# A helical minibinder against a Streptomyces DUF2267 protein

The starting design is a 71-residue minibinder that lays three helices against its target, a DUF2267 domain-containing protein from Streptomyces. Helix 1 runs from an acidic patch to a leucine near the target's C-terminus, helix 2 crosses hydrophobic and charged side chains, and helix 3 rests by an exposed tryptophan.

Target sequence: MTIRRESFQAHVQERGEYQTPQEAERAARVVLALLGAHLVGTVRAELAARLPETYALILLNPLQAAEPLPPERFVRATAAWIEGATEKTALWDIGAVLSTVAAAAGDVLTREVLLQLPPGYDLLFGHPQPT

Starting binder sequence: MTEEQRRRFERARRYLKSNIDYLEAYLNGEIEERGMSKETARELLRIFRDLLKEMENPRSFIRFLRRALSR

Predicted complex (target, then binder):
């Protein structure tokens, strides 16, 4: 079963403390586009299947990346892609989005995703959740 | 600021402090970390500390987030 788009958006907005849904949507699109560039094969497809279609398409059509970014550079890249962001606000945005992704994916798939990523990304997924 | 926001904010601060404590322990040689470079740990620590510092005042932090995410 796939989480509804509205539920995904509401969770991101709540976790990120965003004033508008548009702020949450922008953060989700940027973070997922960058995440998708680091994933391949079955794991990327399985993650996409757990997300609403809009976000699934972003994961399945990643922008080209020369090589996987270490987590601190993932934060920096996120900041560069979000207008007005800094490293610390990007870190907050990443937590809001990736914790929502992890909740939608469940523990097993989330661990499989982390295995494709450079060491340290687990610290980016562990943003506090309401539950 | 609502009570729910205060609780989410406090949970976020505790999580950031936990990550900071973990990274400091790793950098001090108190724990082993599988695969993470010391450079990555130092950069993450800097960013986590910067965010935690911004969270010292919840009202200021909420305004900070809104300013940074303007349309």
């Amino acid at each position: 079963m796939t989480i509804r788009r509205e539920s995904f958006q509401a969770h991101v907005q709540e976790r990120g403390e965003y004033q508008t849904p548009q702020e949450a949507e922008r953060a989700a699109r940027v973070v997922l586009a960058l995440l998708g560039a680091h994933l391949v094969g079955t794991v990327r497809a399985e993650l996409a299947a757990r997300l609403p279609e809009t976000y699934a398409l972003i994961l399945l059509n990643p922008l080209q990346a020369a090589e996987p970014l270490p987590p601190e550079r993932f934060v920096r890249a996120t900041a560069a892609w979000i207008e007005g962001a800094t490293e610390k606000t990007a870190l907050w945005d990443i937590g809001a989005v990736l914790s929502t992704v992890a909740a939608a994916a469940g523990d097993v798939l989330t661990r499989e995703v982390l295995l494709q990523l450079p060491p340290g990304y687990d610290l980016l997924f562990g943003h506090p959740q309401p539950t | 600021m609502t009570e729910e926001q205060r609780r989410r904010f406090e949970r976020a601060r505790r999580y950031l402090k936990s990550n900071i404590d973990y990274l400091e322990a790793y950098l001090n040689g108190e724990i082993e970390e599988r695969g993470m470079s010391k450079e990555t740990a130092r950069e993450l620590l800097r960013i986590f500390r910067d965010l935690l510092k911004e969270m010292e005042n919840p009202r200021s932090f909420i305004r900070f987030l809104r300013r940074a995410l303007s349309r």

Structures and outcomes alike are computed, with nothing measured in a lab. Each candidate carries mutations in the binder and is compared with the baseline, the best design up to that point.

## The helical faces around target Leu123 and Trp92

Is the predicted effect of L23M on affinity positive, negative or null?

Result: Strongly negative. Binder Leu23, in helix 1, packs against target Leu123, and with methionine there the complex cannot be modelled reliably. A branched, compact side chain may suit this spot better than a long, flexible one.

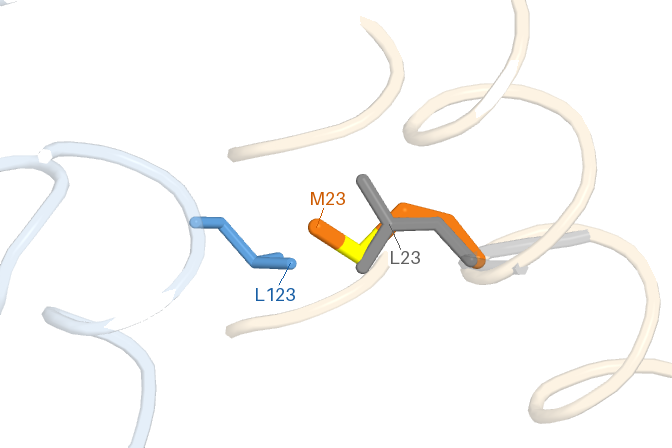
L23M overlaid on the baseline pose by target Leu123, with the old side chain gray, the new one orange and target residues blue. Dashes in these pictures mark polar contacts in a single prediction; only those that persist from model to model count as bonds in the text.

Would Y22L, L44Y and F61M together hurt the binder's predicted grip?

Result: Yes, severely. In the baseline, Tyr22 meets target Leu123, Leu44 meets target Pro71 and Glu72, and Phe61 meets target Trp92. With a contact altered on every helix, no dependable pose emerges, and the blame cannot be divided.

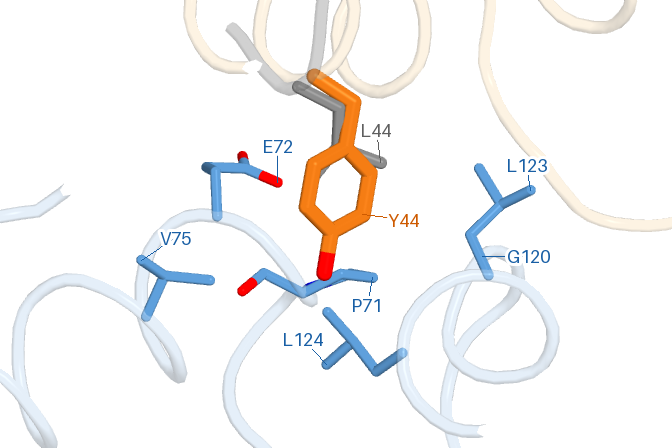
L44Y among target Pro71, Glu72, Val75 and Leu123.

In which direction do Q5N, L65Y and A68E push predicted binding?

Result: Sharply downward. Binder Tyr65 reaches more of the target than leucine does and hydrogen-bonds to its Trp92. However, Asn5 loses glutamine's hydrogen bond to target Glu17, and Glu68 trades alanine's contact with target Thr89 for a graze against the like-charged Glu23. Extra contacts at one position do not guarantee a better design.

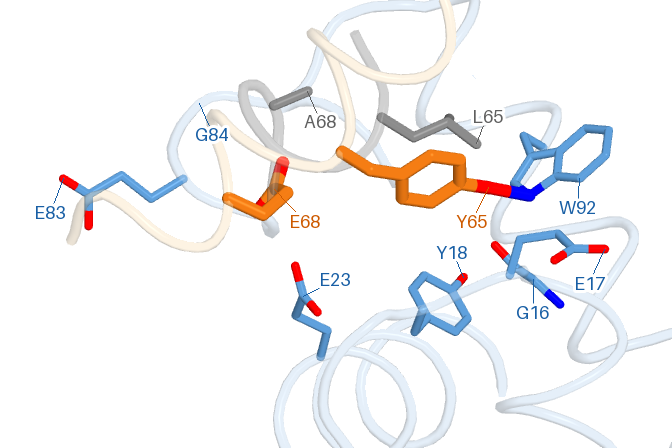
L65Y and A68E near target Glu17, Tyr18, Glu23 and Trp92.

E43Q, I47V, F48I and R71A: a good or bad idea for predicted binding?

Result: A very bad one, with no convincing pose. In helix 2, Gln43 cannot keep glutamate's salt bridge to target Arg76, while Val47 and Ile48 shrink two side chains that cover target Leu91. Any of these could contribute. Binder Arg71 has no steady partner in this baseline.

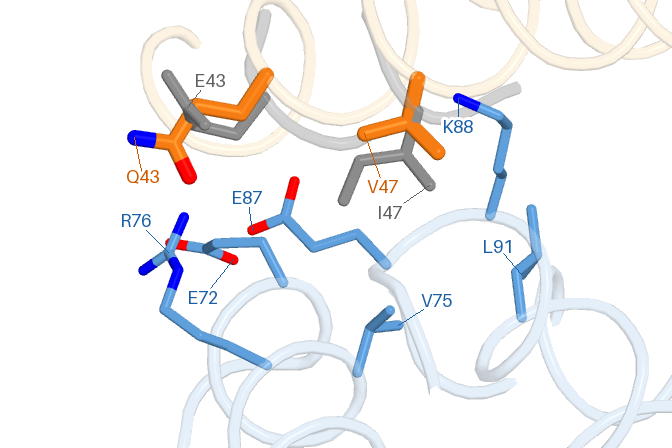
I47V and E43Q overlaid on the baseline pose by target Glu72, Val75, Arg76 and Leu91.

Would skipping the candidate with Q5S, A12K, L23Y and A68K mean missing a better binder?

Result: No, predicted binding falls steeply and the placement becomes uncertain. Lysines replace small alanines facing target Trp92 and Thr89, tyrosine enlarges the contact with target Leu123, and serine shortens the partner of target Glu17. Crowding is plausible, though no mutation is isolated.

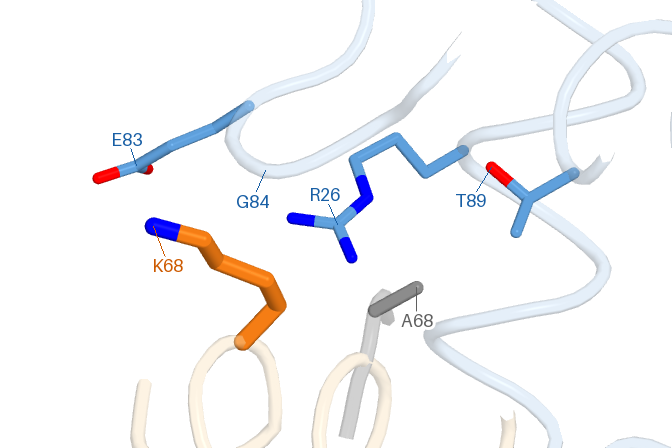
A68K overlaid on the baseline pose near target Arg26, Glu83, Gly84 and Thr89.

How is the binding outcome of F48L, F61I, A68L and R71M best described?

Result: Greatly impaired, by prediction, with no settled pose. The binder loses aromatic rings that lie against target Leu91, Leu123 and Trp92, while helix 3 and the tail gain hydrophobic side chains. Hydrophobicity alone seems insufficient, but the mutations cannot be judged separately.

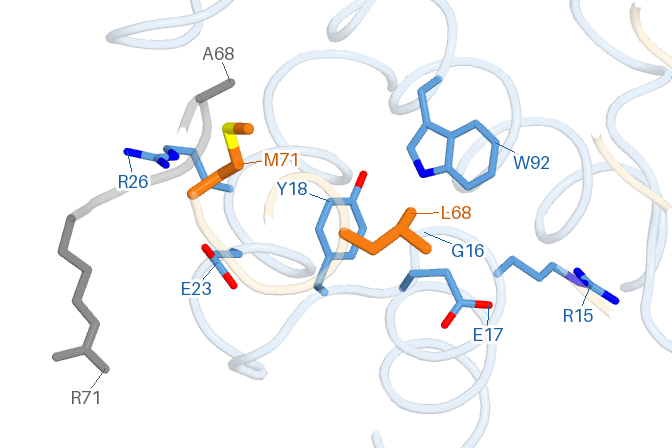
A68L and R71M overlaid on the baseline pose near target Tyr18, Glu23, Arg26 and Trp92.

Is the computed effect of F64V on affinity positive, negative or null?

Result: Strongly negative. Binder Phe64, in helix 3, lies against target Lys88 and Thr89, and this mutation alone leaves the docking unresolved. Valine probably cannot fill the ring's space, and it is also less at home in a helix.

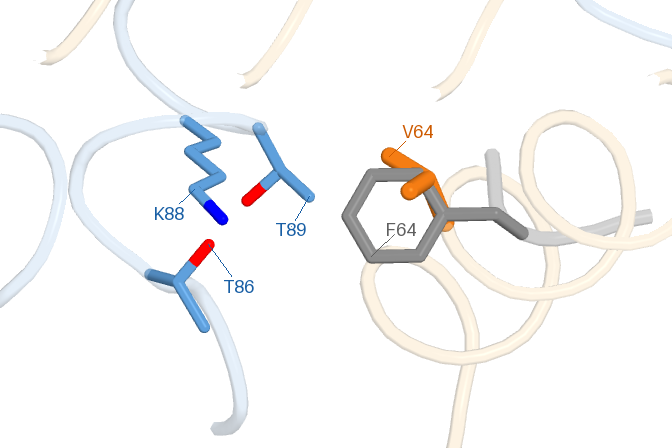
F64V beside target Thr86, Lys88 and Thr89.

## Helix 1, the connecting loop and neighbouring contacts

Would R8T, E33A and S70W weaken the modelled grip?

Result: No, they improve it and enter the baseline. Binder Arg8 forms salt bridges with target Glu14 and Glu17, whereas Thr8 hydrogen-bonds to Glu17 and touches target Arg15. Binder Gln5 loses its own hydrogen bond to Glu17. Neither position 33 nor 70 makes steady contact, and the gain belongs to the trio, but the Arg8 salt bridges are evidently dispensable.

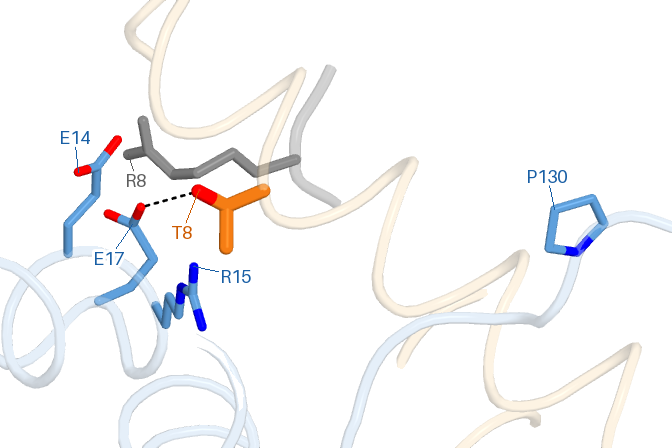
R8T near target Glu14, Arg15 and Glu17.

Which way do R14Q, L23Y and L44I move predicted binding?

Result: Far downward, with no trustworthy pose. The mutations alter binder side chains touching target Pro128, Leu123, and the Pro71 and Glu72 pair, respectively. The drop fits a preference for leucine at binder position 23, although the other mutations may share responsibility.

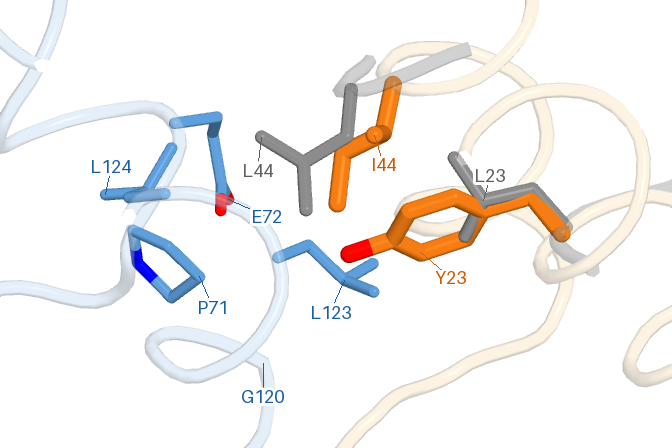
L44I and L23Y overlaid on the baseline pose by target Pro71, Glu72 and Leu123.

Is E32D a good or bad idea for computed affinity?

Result: A good one; affinity is predicted to rise, and Asp32 is carried forward. This binder loop position has no steady target contact before or after, and elsewhere Thr8 merely loses touch with target Arg15. The contacts do not explain the gain.

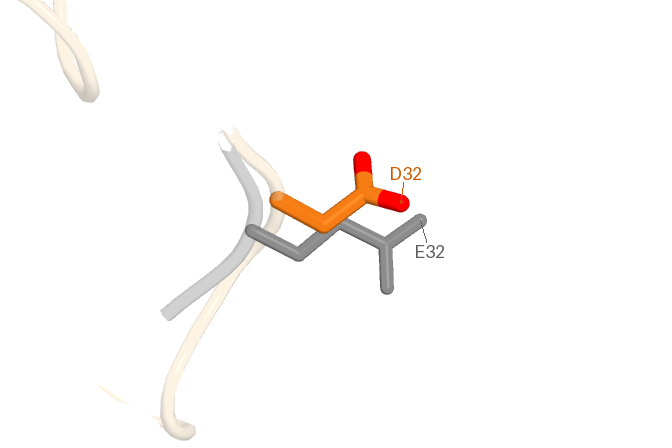
E32D, with no target residue near enough to draw.

Would passing over M36L, L51V and W70A mean missing a better binder?

Result: No, predicted binding declines. Binder Leu36 settles against target Pro119, which methionine only brushes, and position 70 stays marginal. Val51 keeps target Lys88 and Leu91 but, unlike leucine, falls short of Trp92. That loss may matter, even though binder Phe9 now reaches the tryptophan.

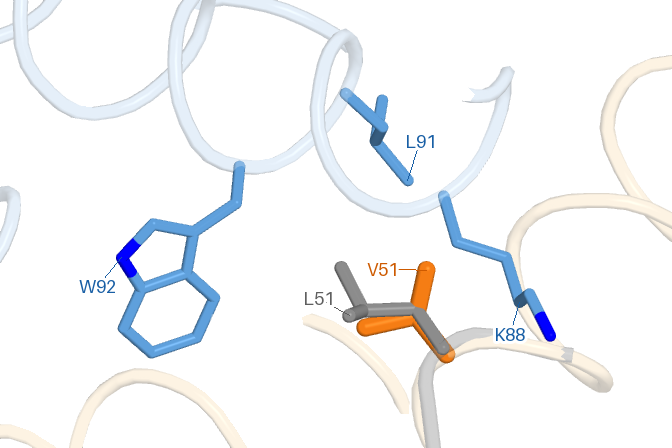
L51V facing target Lys88, Leu91 and Trp92.

What binding outcome is predicted for Y22L, L23A and F64K?

Result: Severely impaired binding, without a reliable pose. Both binder side chains at 22 and 23 shrink beside target Leu123, and a charged chain replaces the ring now resting on target Thr89 and Trp92. Lost packing at either site could account for it.

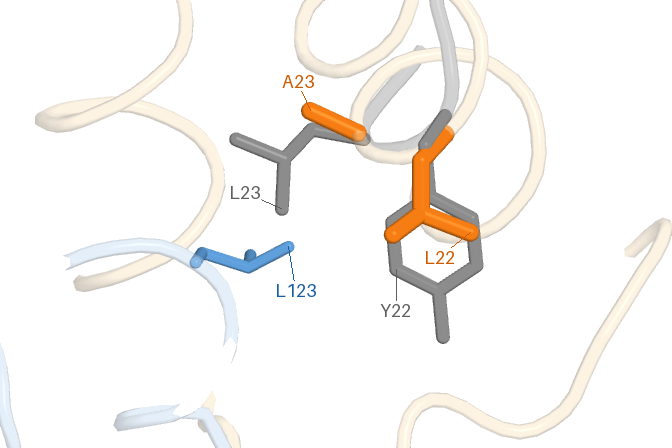
Y22L and L23A overlaid on the baseline pose by target Leu123.

Is the expected effect of Q5I on affinity positive, negative or null?

Result: Essentially null, so Gln5 stays. It leans on target Glu17, which isoleucine hardly reaches. The binder's Glu4 and Leu51 also slip off target Glu14 and Trp92, respectively, without evident cost, so an individual modelled contact can count for little.

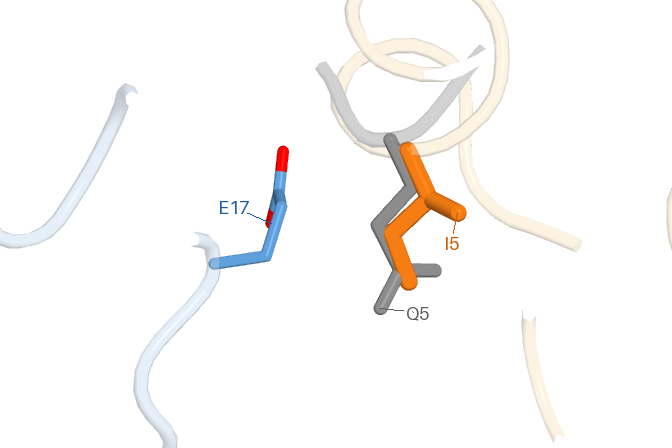
Q5I beside target Glu17.

## Helix 3, the tail and the wider interface

Would M36L, R67E, A68I and L69A hurt predicted binding?

Result: No, they improve it, and all join the baseline. Binder Ile68 extends alanine's contact with target Thr89 to Tyr18 and Trp92. Glu67 gains target Thr89, Ala69 meets target Gln19 in place of Tyr18 and Glu23, and Leu36 rests on target Pro119. Binder Leu65 leaves Trp92, while the unmutated Arg71 now hydrogen-bonds to Thr89. Helix 3 appears to reseat, though no single mutation can take the credit.

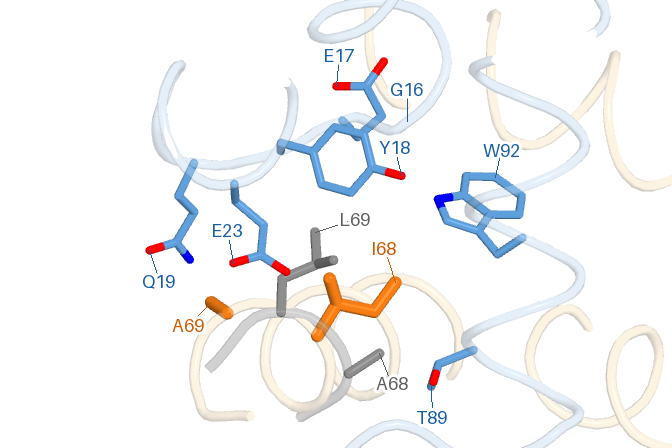
A68I and L69A near target Tyr18, Gln19, Thr89 and Trp92.

In which direction does R71I push modelled binding?

Result: Downward. In this baseline, the binder's terminal Arg71 forms salt bridges with target Glu23 and Asp93, hydrogen-bonds to Thr89 and packs against Ile82 and Gly84. Isoleucine retains only Gly84. The long, positive side chain seems well suited to this acidic site, despite target Arg26 nearby.

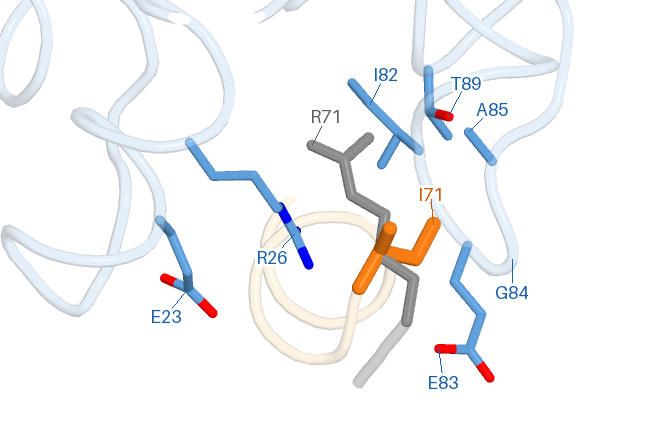
R71I among target Glu23, Arg26, Ile82, Gly84 and Thr89.

Y22I, F48T and R71T: good or bad for predicted binding?

Result: Bad; it drops. Binder Ile22 and Thr48 both lose target Leu123, Thr48 only skims target Leu91, and Thr71 keeps none of arginine's partners. Binder Ile68 also leaves target Trp92. The decline agrees with R71I, but the missing rings may contribute too.

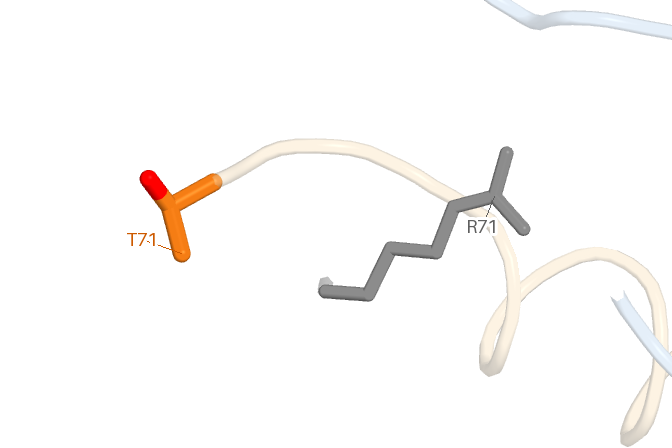
R71T, with the earlier binder overlaid on the new pose and no target residue near enough to draw.

Would leaving out the candidate with Q5E, Y15F, I47F and L65F mean missing a better binder?

Result: No, it is predicted to bind less well. Binder Glu5 puts negative charge beside target Glu17, and Phe15 loses tyrosine's hydrogen bond to the target's Leu123 backbone. Phe47 leaves target Leu91 for Glu72 and Arg76, while Phe65 gains target Trp92. The first three changes are each plausible costs.

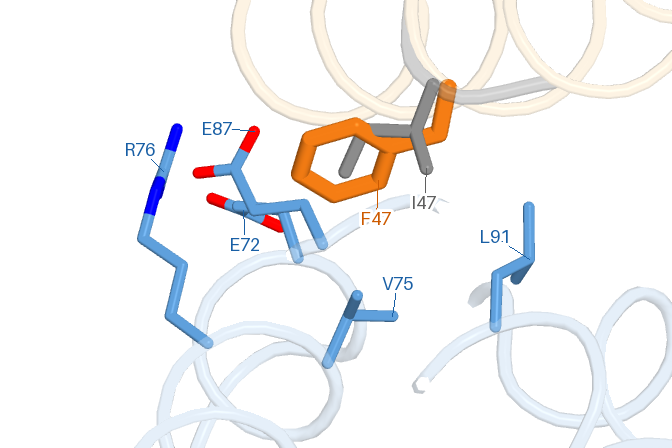
I47F among target Glu72, Val75, Arg76, Glu87 and Leu91.

How does computed binding fare with Q5R, L36P and F64N?

Result: It is greatly impaired, and the pose becomes uncertain. Arginine replaces a marginal contact with target Glu17, and proline constrains the binder loop by target Pro119. Asparagine removes the ring covering target Lys88, Thr89 and Trp92, a likely cause given F64V.

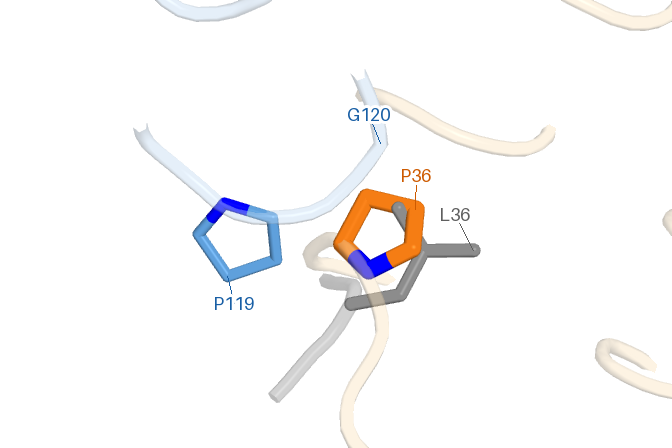
L36P beside target Pro119 and Gly120.

## The whole interface

The best design carries R8T, E32D, E33A, M36L, R67E, A68I, L69A and S70W. It is predicted to bind far better than the start, with a confidently modelled interface.

Final binder sequence: MTEEQRRTFERARRYLKSNIDYLEAYLNGEIDARGLSKETARELLRIFRDLLKEMENPRSFIRFLREIAWR

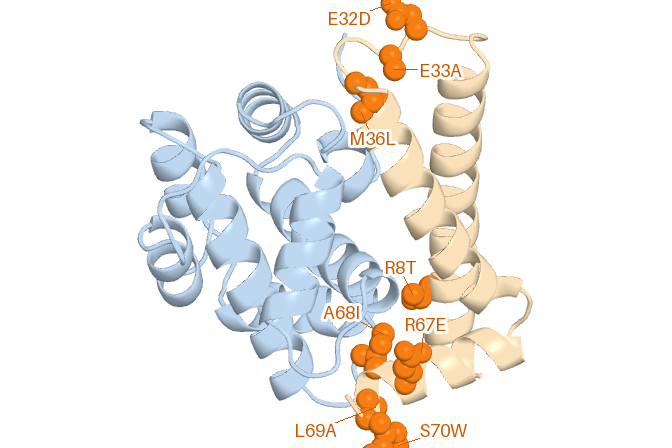
The final complex, with the target pale blue, the binder pale orange and mutated side chains as orange spheres.

The predictions favor close hydrophobic cover of target Leu123, Leu91 and Trp92. On the binder, the clearest cases are leucine at 23 and phenylalanine at 64, where even a lone hydrophobic substitution is very costly. Evidence from combined mutations also supports keeping the rings of Tyr22, Phe48 and Phe61, the branched chains of Leu44, Ile47 and Leu51, and a small Ala12. Ile68 adds cover over target Tyr18, Thr89 and Trp92.

Around that core, the predictions favor matched polar partners. Binder Arg71 has the most direct support, bridging target Glu23 and Asp93 in the final arrangement of helix 3. The binder's Glu43, Arg46 and Glu54 pair with target Arg76, Glu87 and Lys88, its Thr8 hydrogen-bonds to target Glu17, and its Tyr15 and Asn19 bond to the target's Leu123 backbone. Aspartate is preferred to glutamate at binder position 32, for reasons the contacts do not reveal.

The changes to avoid, by these predictions, are shrinking the binder's aromatic contacts, replacing Leu23 and removing the charge of Arg71 once it is engaged.